The target was tRNA(Met) cytidine acetate ligase from Bacilli, with this sequence: MLQAVGIVSEYNPFHNGHLYMLKQAKQATGADVTVAIMSGNWLQRGEPAAYDKWQRTKAALQGGVDLVIELPEFSAVQPSHLFSKGAVDLAAKVKCQWLAFGAEHPQMDYQVLTDHQPENPADFKKFDRPYASVFQDFLFNETGIRLNQPNDILGFGYAKANAEAGNPLALVPIQRMGSQHDATRISHASRIASATAIRQAVIEHDLAAADRVVPTGTTTMLKNDQMLTWQDFWPFLRFELVENPIEKLHQIYQMTEGIEYRLKRAAIKAESFTEFLHLVKTKRYTYTRIQRLCTYVLLHAASHDMLQTATYVRLLGFNTMGQRYLNQIKGHLDVPLITKVTDDVVADTIQMDFRGGMLTQMINGLSQDYYRHPIIVE

The starting design was a 70-residue minibinder: SKKEEADFLLWDFMEDNVNRQEELETEDFESDEARERVKEYYEKEYDKKLKEVVELINNGKYEEAIKILR

The predicted pose of the binder on its target:
């Protein structure tokens, strides 16, 4: 039987760091198949994907990923713990044995808050405290280290979600390469750069720099496809914020503490998304939190839209090994496998993904759901 | 429950701190010294609140922890 390792990623775009991760995950696990659990058209930090989910799927498959499934928007555009919960749930649904993830401190004892015995979370409940609180105490008391790195926080979220689900996955933390200081620029000396640095190079029309740090399939995407930014969506966001009454804005998911008044005032004044963000920014709200709110406004997302558990698996693409794995598991899935979108699927199942895709289509002109088929590579 | 609400807010608090540190690395400052002073301020605020919240939660004082995290 083929065994799969899950990897959660946004591939925004797929780059050499992701290729490294793919290779390390297969080596550490011995898995036959890699399954990417990939965010769709809207991303965890409240951003549009720079390239649509189909373009990113193609690049990932060309880079060596075997199977790509979509992380639903109601999981993808969430704080870390809800993102992690959705990702773990989906990895388990598609029968992954492992979940590999990048970690700033892969030697960290994720097990301090979870019983490594897969069937018994009893030690976690023994503390009668929030999961994060117990973990933070042990970390600080044992090492003097605070969990201050994004991938370590996400890894902790995976551990919590996995334990709550009865430990269906073996967690495989892998050392992240590089630092956050490299996040904005591509070094001439390095073949690895952050997704942010790559997107910045494309904005500056420096495709030669980007090419040095991405596989060929990604280079083709960067050359041929339109890069999307928040500025492309700003006129739509501005319209929604200006034209909707406060009472309707208040019903948007996570719209709390009167921030809707501040959003509307800023939208009336601002001439760009960047200016808008600066006008909204306060000590209480990070840009990430504001950007998530903006995304929820565009999606018309209420709490009931966002607080869901996936009832489907959306297939985006596969290669030959991915096809073999899919054939092995599809008779054992507990939920429908979505390969073709119909009116009933849109109405009943993928509503949030569809809303996100329609926004993308308004900018790039490409259907994201209807008339789309899984991408197949050799 | 108040325990579940405290957990949610603590996770948000930790994530916000990481996002804030990333923001400070990318924002324009007059100097590296100015950047480091602001980073130190937020790090000290984070450390102080985290220690207080963790103590409150460990003692079952979820409503007090929630008040600090909001």

Every structure and binding effect described here was computed, and none was measured.

Against the starting design, our first parent, the variant with D12Y and M14S was predicted to lose heavily on binding. Both replacements sat in the binder's first helix, where Asp12 had formed a salt bridge with the target's Arg289, and Met14 had only grazed the target's Ala132, Gln136 and Ile153. The variant could not be placed reliably on the target. Tyrosine may have been too bulky, or serine may have weakened the helix, but we could not separate the two.

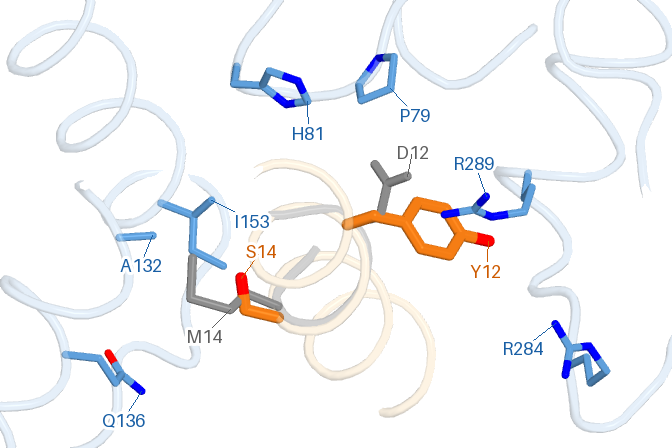
D12Y and M14S are laid onto the parent's pose, with old side chains in gray, new ones in orange and target residues, including Ala132, Gln136 and Arg289, in blue. Here and below, any dashes link polar atoms that lie close in one sampled model; the text counts only contacts that most of the models share.

Next came the binder carrying D7N, N19D and I57V, which roughly matched the parent in predicted binding. In the first helix, Asn7 stayed against the target's Pro130 and added hydrogen bonds to the backbone of Tyr131 and Ala132. The binder's Asp19 hydrogen-bonded to the target's Thr288 in place of Arg45, while Val57, in the second helix, kept the target's Pro130 but lost Ser133. The salt bridge from the binder's Asp12 also disappeared. Gains and losses may have cancelled, and the parent stayed.

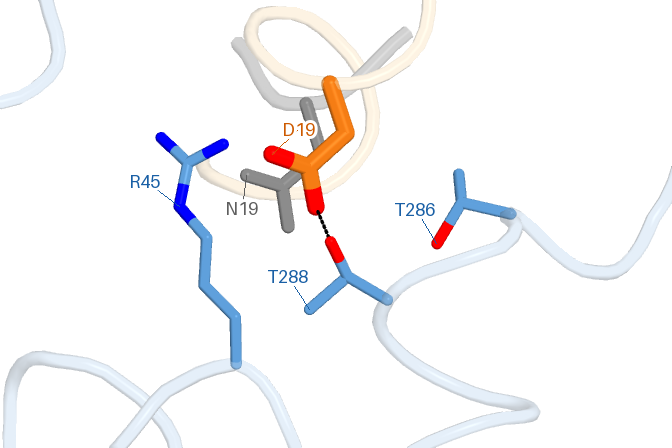
N19D is shown beside the target's Arg45, Thr286 and Thr288.

Relative to the parent, V18K with E25N seemed, in the prediction, to strongly disfavor complex formation. In the first helix, Val18 had nestled against the target's Asn148, Gln149, Pro150 and Ile153, whereas Glu25 had no lasting contact. No trustworthy pose emerged. A long, charged lysine in that partly nonpolar patch was the likelier cause, although it was never tried alone.

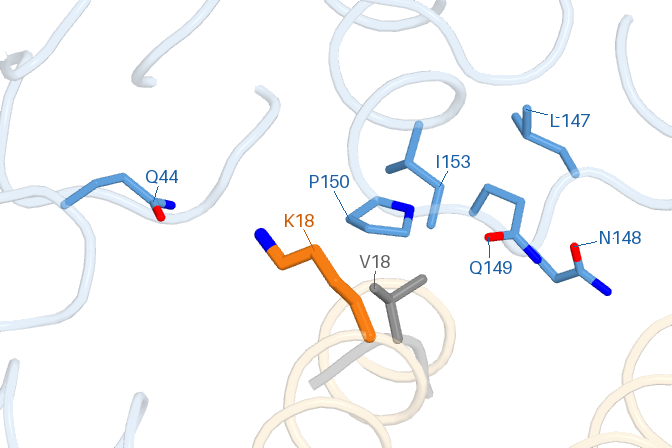
V18K is shown with the target's Asn148, Gln149, Pro150 and Ile153.

For the variant with E23Y and V54E, modelled binding probably deteriorated. The binder's Glu23 had rested on the target's Thr286 and Tyr287 and hydrogen-bonded to the Tyr287 backbone. Val54, in the second helix, had touched the target's Asp137. The new pose was uncertain, but tyrosine could have sacrificed the backbone bond, and the new glutamate could have been repelled by Asp137.

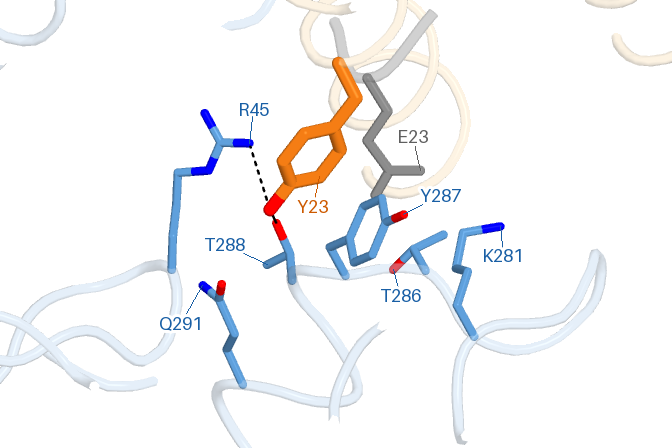
E23Y is shown near the target's Lys281, Thr286, Tyr287 and Thr288.

In the presence of E15Q, predicted binding appeared essentially unaffected. Glu15, in the first helix, had made a salt bridge with the target's Arg292, hydrogen bonds with Gln44 and Ser80, and contact with Pro79. Glutamine kept only a hydrogen bond to Ser80. Meanwhile, the binder's Asp7 gained a bond to the target's Tyr131 backbone, and its Met14 settled against the target's Gln136, perhaps compensating. The charge thus looked dispensable, though the replacement was not kept.

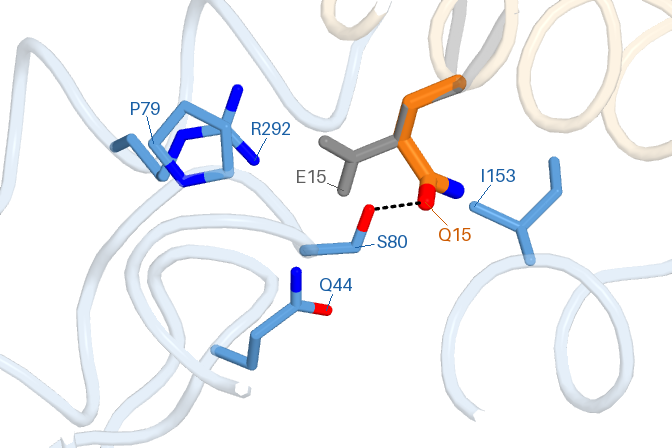
E15Q is shown among the target's Gln44, Pro79, Ser80 and Arg292.

Binding with E23I was predicted to worsen. This time the binder's Glu23 changed alone, and again no dependable pose resulted. Its partner, the target's Tyr287, sat at the start of a helix, where exposed backbone amides generally welcome a carboxylate. An isoleucine side chain cannot accept a hydrogen bond, which offered a plausible reason for the loss.

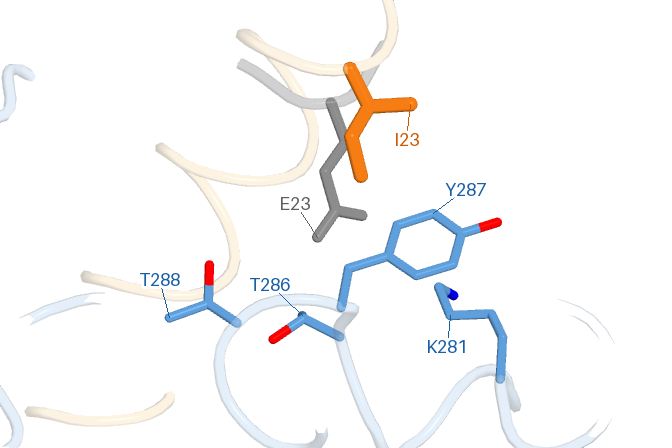
E23I is shown with the target's Lys281, Thr286, Tyr287 and Thr288.

Against the parent, K3M likely won on computed binding. Near the binder's amino terminus, Lys3 had lain along the target's Asp128 and Arg129, hydrogen-bonding to the Asp128 backbone. Methionine gave up that bond but touched both residues and reached Pro130 as well. A flexible, uncharged side chain may have suited this loop by covering the proline and removing a positive charge beside an arginine. This variant became the parent.

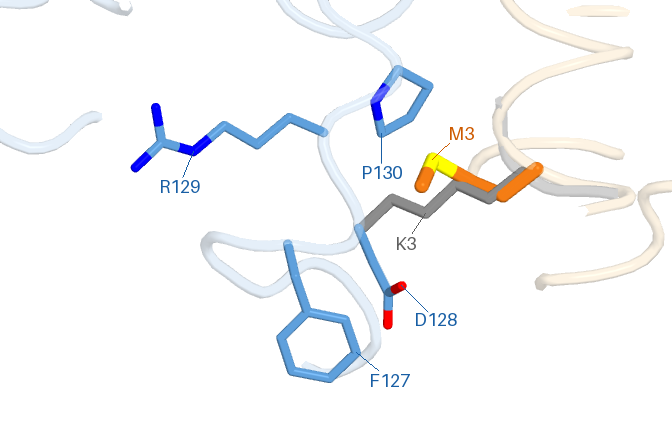
K3M is shown along the target's Phe127, Asp128, Arg129 and Pro130.

Then came the binder carrying I57W, which about equalled the parent in predicted binding. The binder's Ile57 had touched the target's Pro130, while tryptophan found no stable partner on the target. Elsewhere, the binder's Asp7 gained a salt bridge with the target's Lys160. Either the lost contact mattered little or the bridge offset it, and the parent was retained.

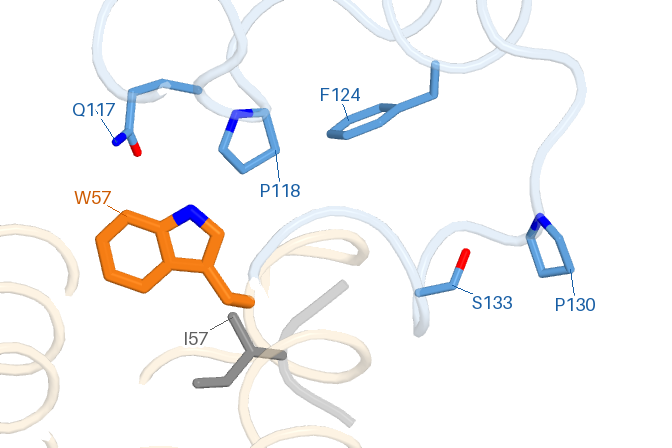
I57W is shown with the target's Phe124, Pro130 and Ser133.

Relative to the parent, L10Y with E15K was predicted to disfavor complex formation sharply. The binder's Leu10 had sat against the target's Ala132 and Ser133, and its Glu15 had paired with the target's Arg292. Without a reliable pose, we could only infer that lysine was repelled by that arginine, or that tyrosine crowded the target's helix. Neutralizing position 15 had been tolerated, but reversing its charge was a harsher change.

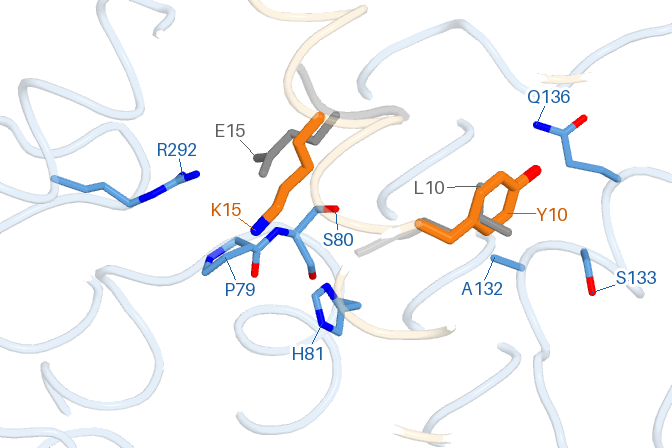
L10Y and E15K are laid onto the parent's pose near the target's Ser80, Ala132, Ser133 and Arg292.

For the variant with N19Y and I57T, modelled binding probably improved. The binder's Asn19 had hydrogen-bonded to the target's Arg45 and touched Thr286 and Thr288. Tyrosine lay against all three and hydrogen-bonded to the target's Gln44. The binder's Thr57 kept contact with the target's Pro130 and added a hydrogen bond to Ser133. Elsewhere, the binder's Asp7 gained the Lys160 bridge, while its Val18 lost some packing. A broad ring with a polar tip may have suited the surface around Arg45, but either replacement could have produced the gain. Both were carried forward.

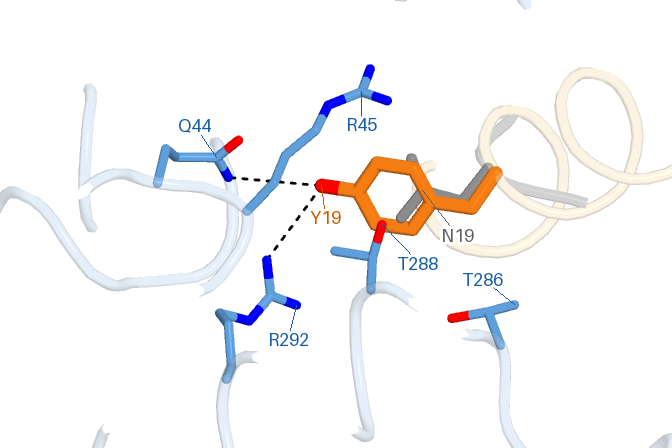
N19Y is shown among the target's Gln44, Arg45, Thr286, Thr288 and Arg292.

In the presence of E22Y and E23A, predicted binding appeared greatly diminished. In the parent's first helix, Glu22 had formed a salt bridge with the target's Arg45, and Glu23 had one with the target's Lys281 alongside its bond to the Tyr287 backbone. The variant had no well-defined placement. Removing neighboring acids from this basic surface presumably cost all of those interactions, though the share owed to each remained unknown.

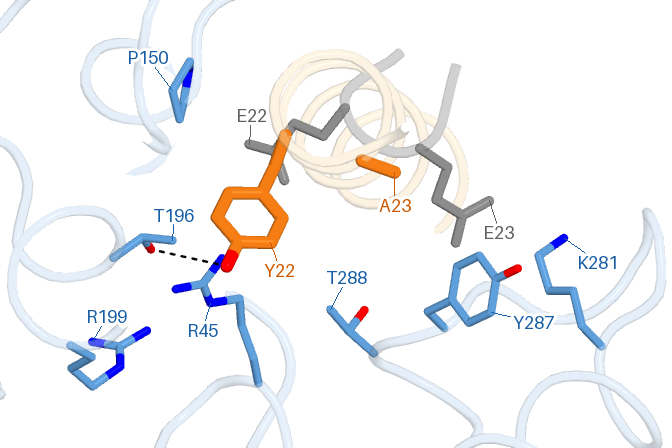
E22Y and E23A are shown near the target's Arg45, Lys281 and Tyr287.

Binding with F8H, D12I and T57M was predicted to improve. The binder's Phe8 had leaned on the target's His81 and Leu82; histidine let go of Leu82 but both touched and hydrogen-bonded to His81. At binder position 12, isoleucine traded the Arg289 salt bridge for nonpolar contact with the target's Pro79. The binder's Met57 lost threonine's hydrogen bond but lay against the target's Pro130 and Ser133. That serine also gained contacts from the binder's Leu10 and Asn58, while the Asp7 bridge was lost. Better packing may have outweighed the lost charge pairs, although no single replacement could be credited. All three entered the parent.

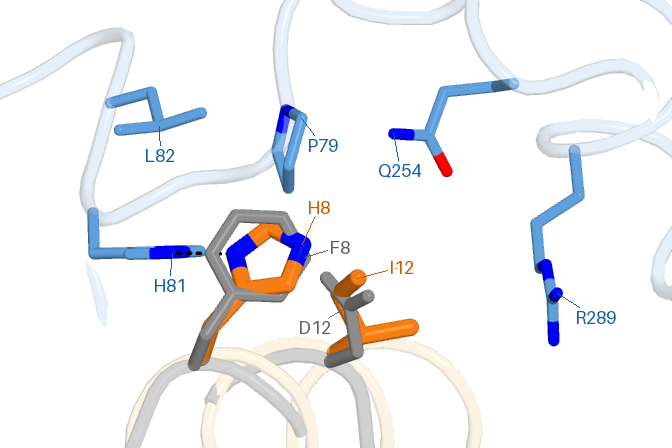
F8H and D12I are shown with the target's Pro79, His81, Leu82 and Arg289.

Against the parent, I68V likely tied on computed binding. This position lay in the binder's third helix, and neither isoleucine nor valine made sustained contact with the target. Trimming a side chain away from the interface apparently mattered little, and the parent stayed.

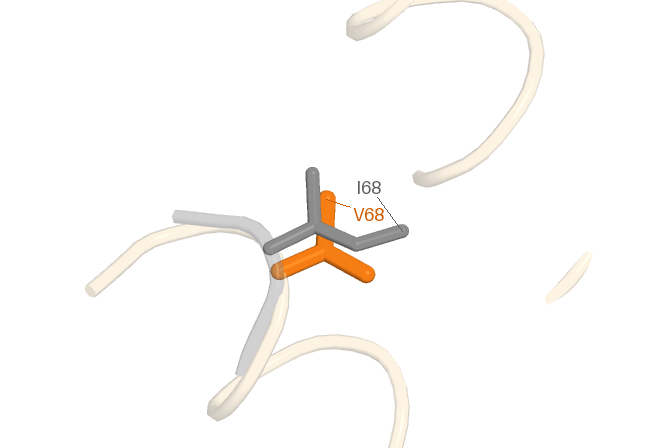
I68V is shown with no target residue close enough to be drawn.

The best design overall therefore carried K3M, F8H, D12I, N19Y and I57M. It was predicted to bind far better than the starting design, with a confidently modelled interface, and its sequence was: SKMEEADHLLWIFMEDNVYRQEELETEDFESDEARERVKEYYEKEYDKKLKEVVELMNNGKYEEAIKILR

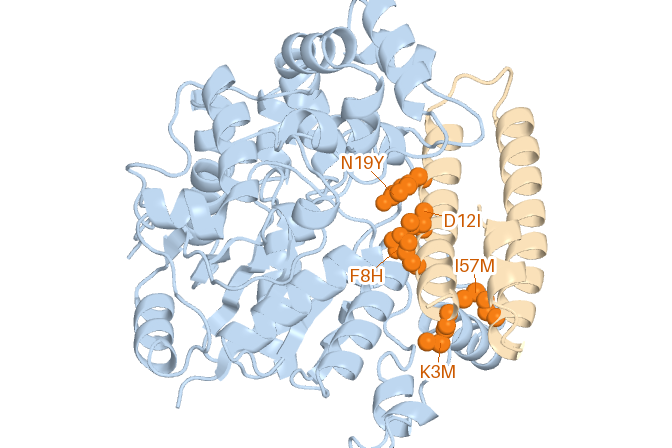
The whole final complex is shown with the target in pale blue, the binder in pale orange and the side chains that differ from the start as orange spheres.

So what did this target want from a binder? The predictions favored a first helix with a largely nonpolar middle. There, Leu10, Trp11, Met14 and Val18 together covered target residues including Ala132, Phe135, Leu147, Pro150 and Ile153, although Trp11 was never varied. Binder acids met the basic surface nearby, with Glu15 at Arg292, Asp16 at Arg289, Glu22 at Arg45, and Glu23 at Lys281 and the Tyr287 backbone. The evidence for keeping glutamate was clearest at position 23, while position 15 also accepted glutamine.

The predictions also favored methionine at binder position 3, against the target's Pro130 loop, the only gain traced to a single replacement. In combinations, they favored a hydrogen-bonding histidine at 8, a nonpolar isoleucine at 12, and tyrosine at 19, whose hydrogen bond went to the target's Arg292 in the final model. Position 57 accommodated varied side chains. They argued against a nonpolar residue at 23 and, less certainly because the replacements came in pairs, against lysine at 15 or 18, tyrosine at 10, 12 or 22, serine at 14, and an acid at 54 facing the target's Asp137.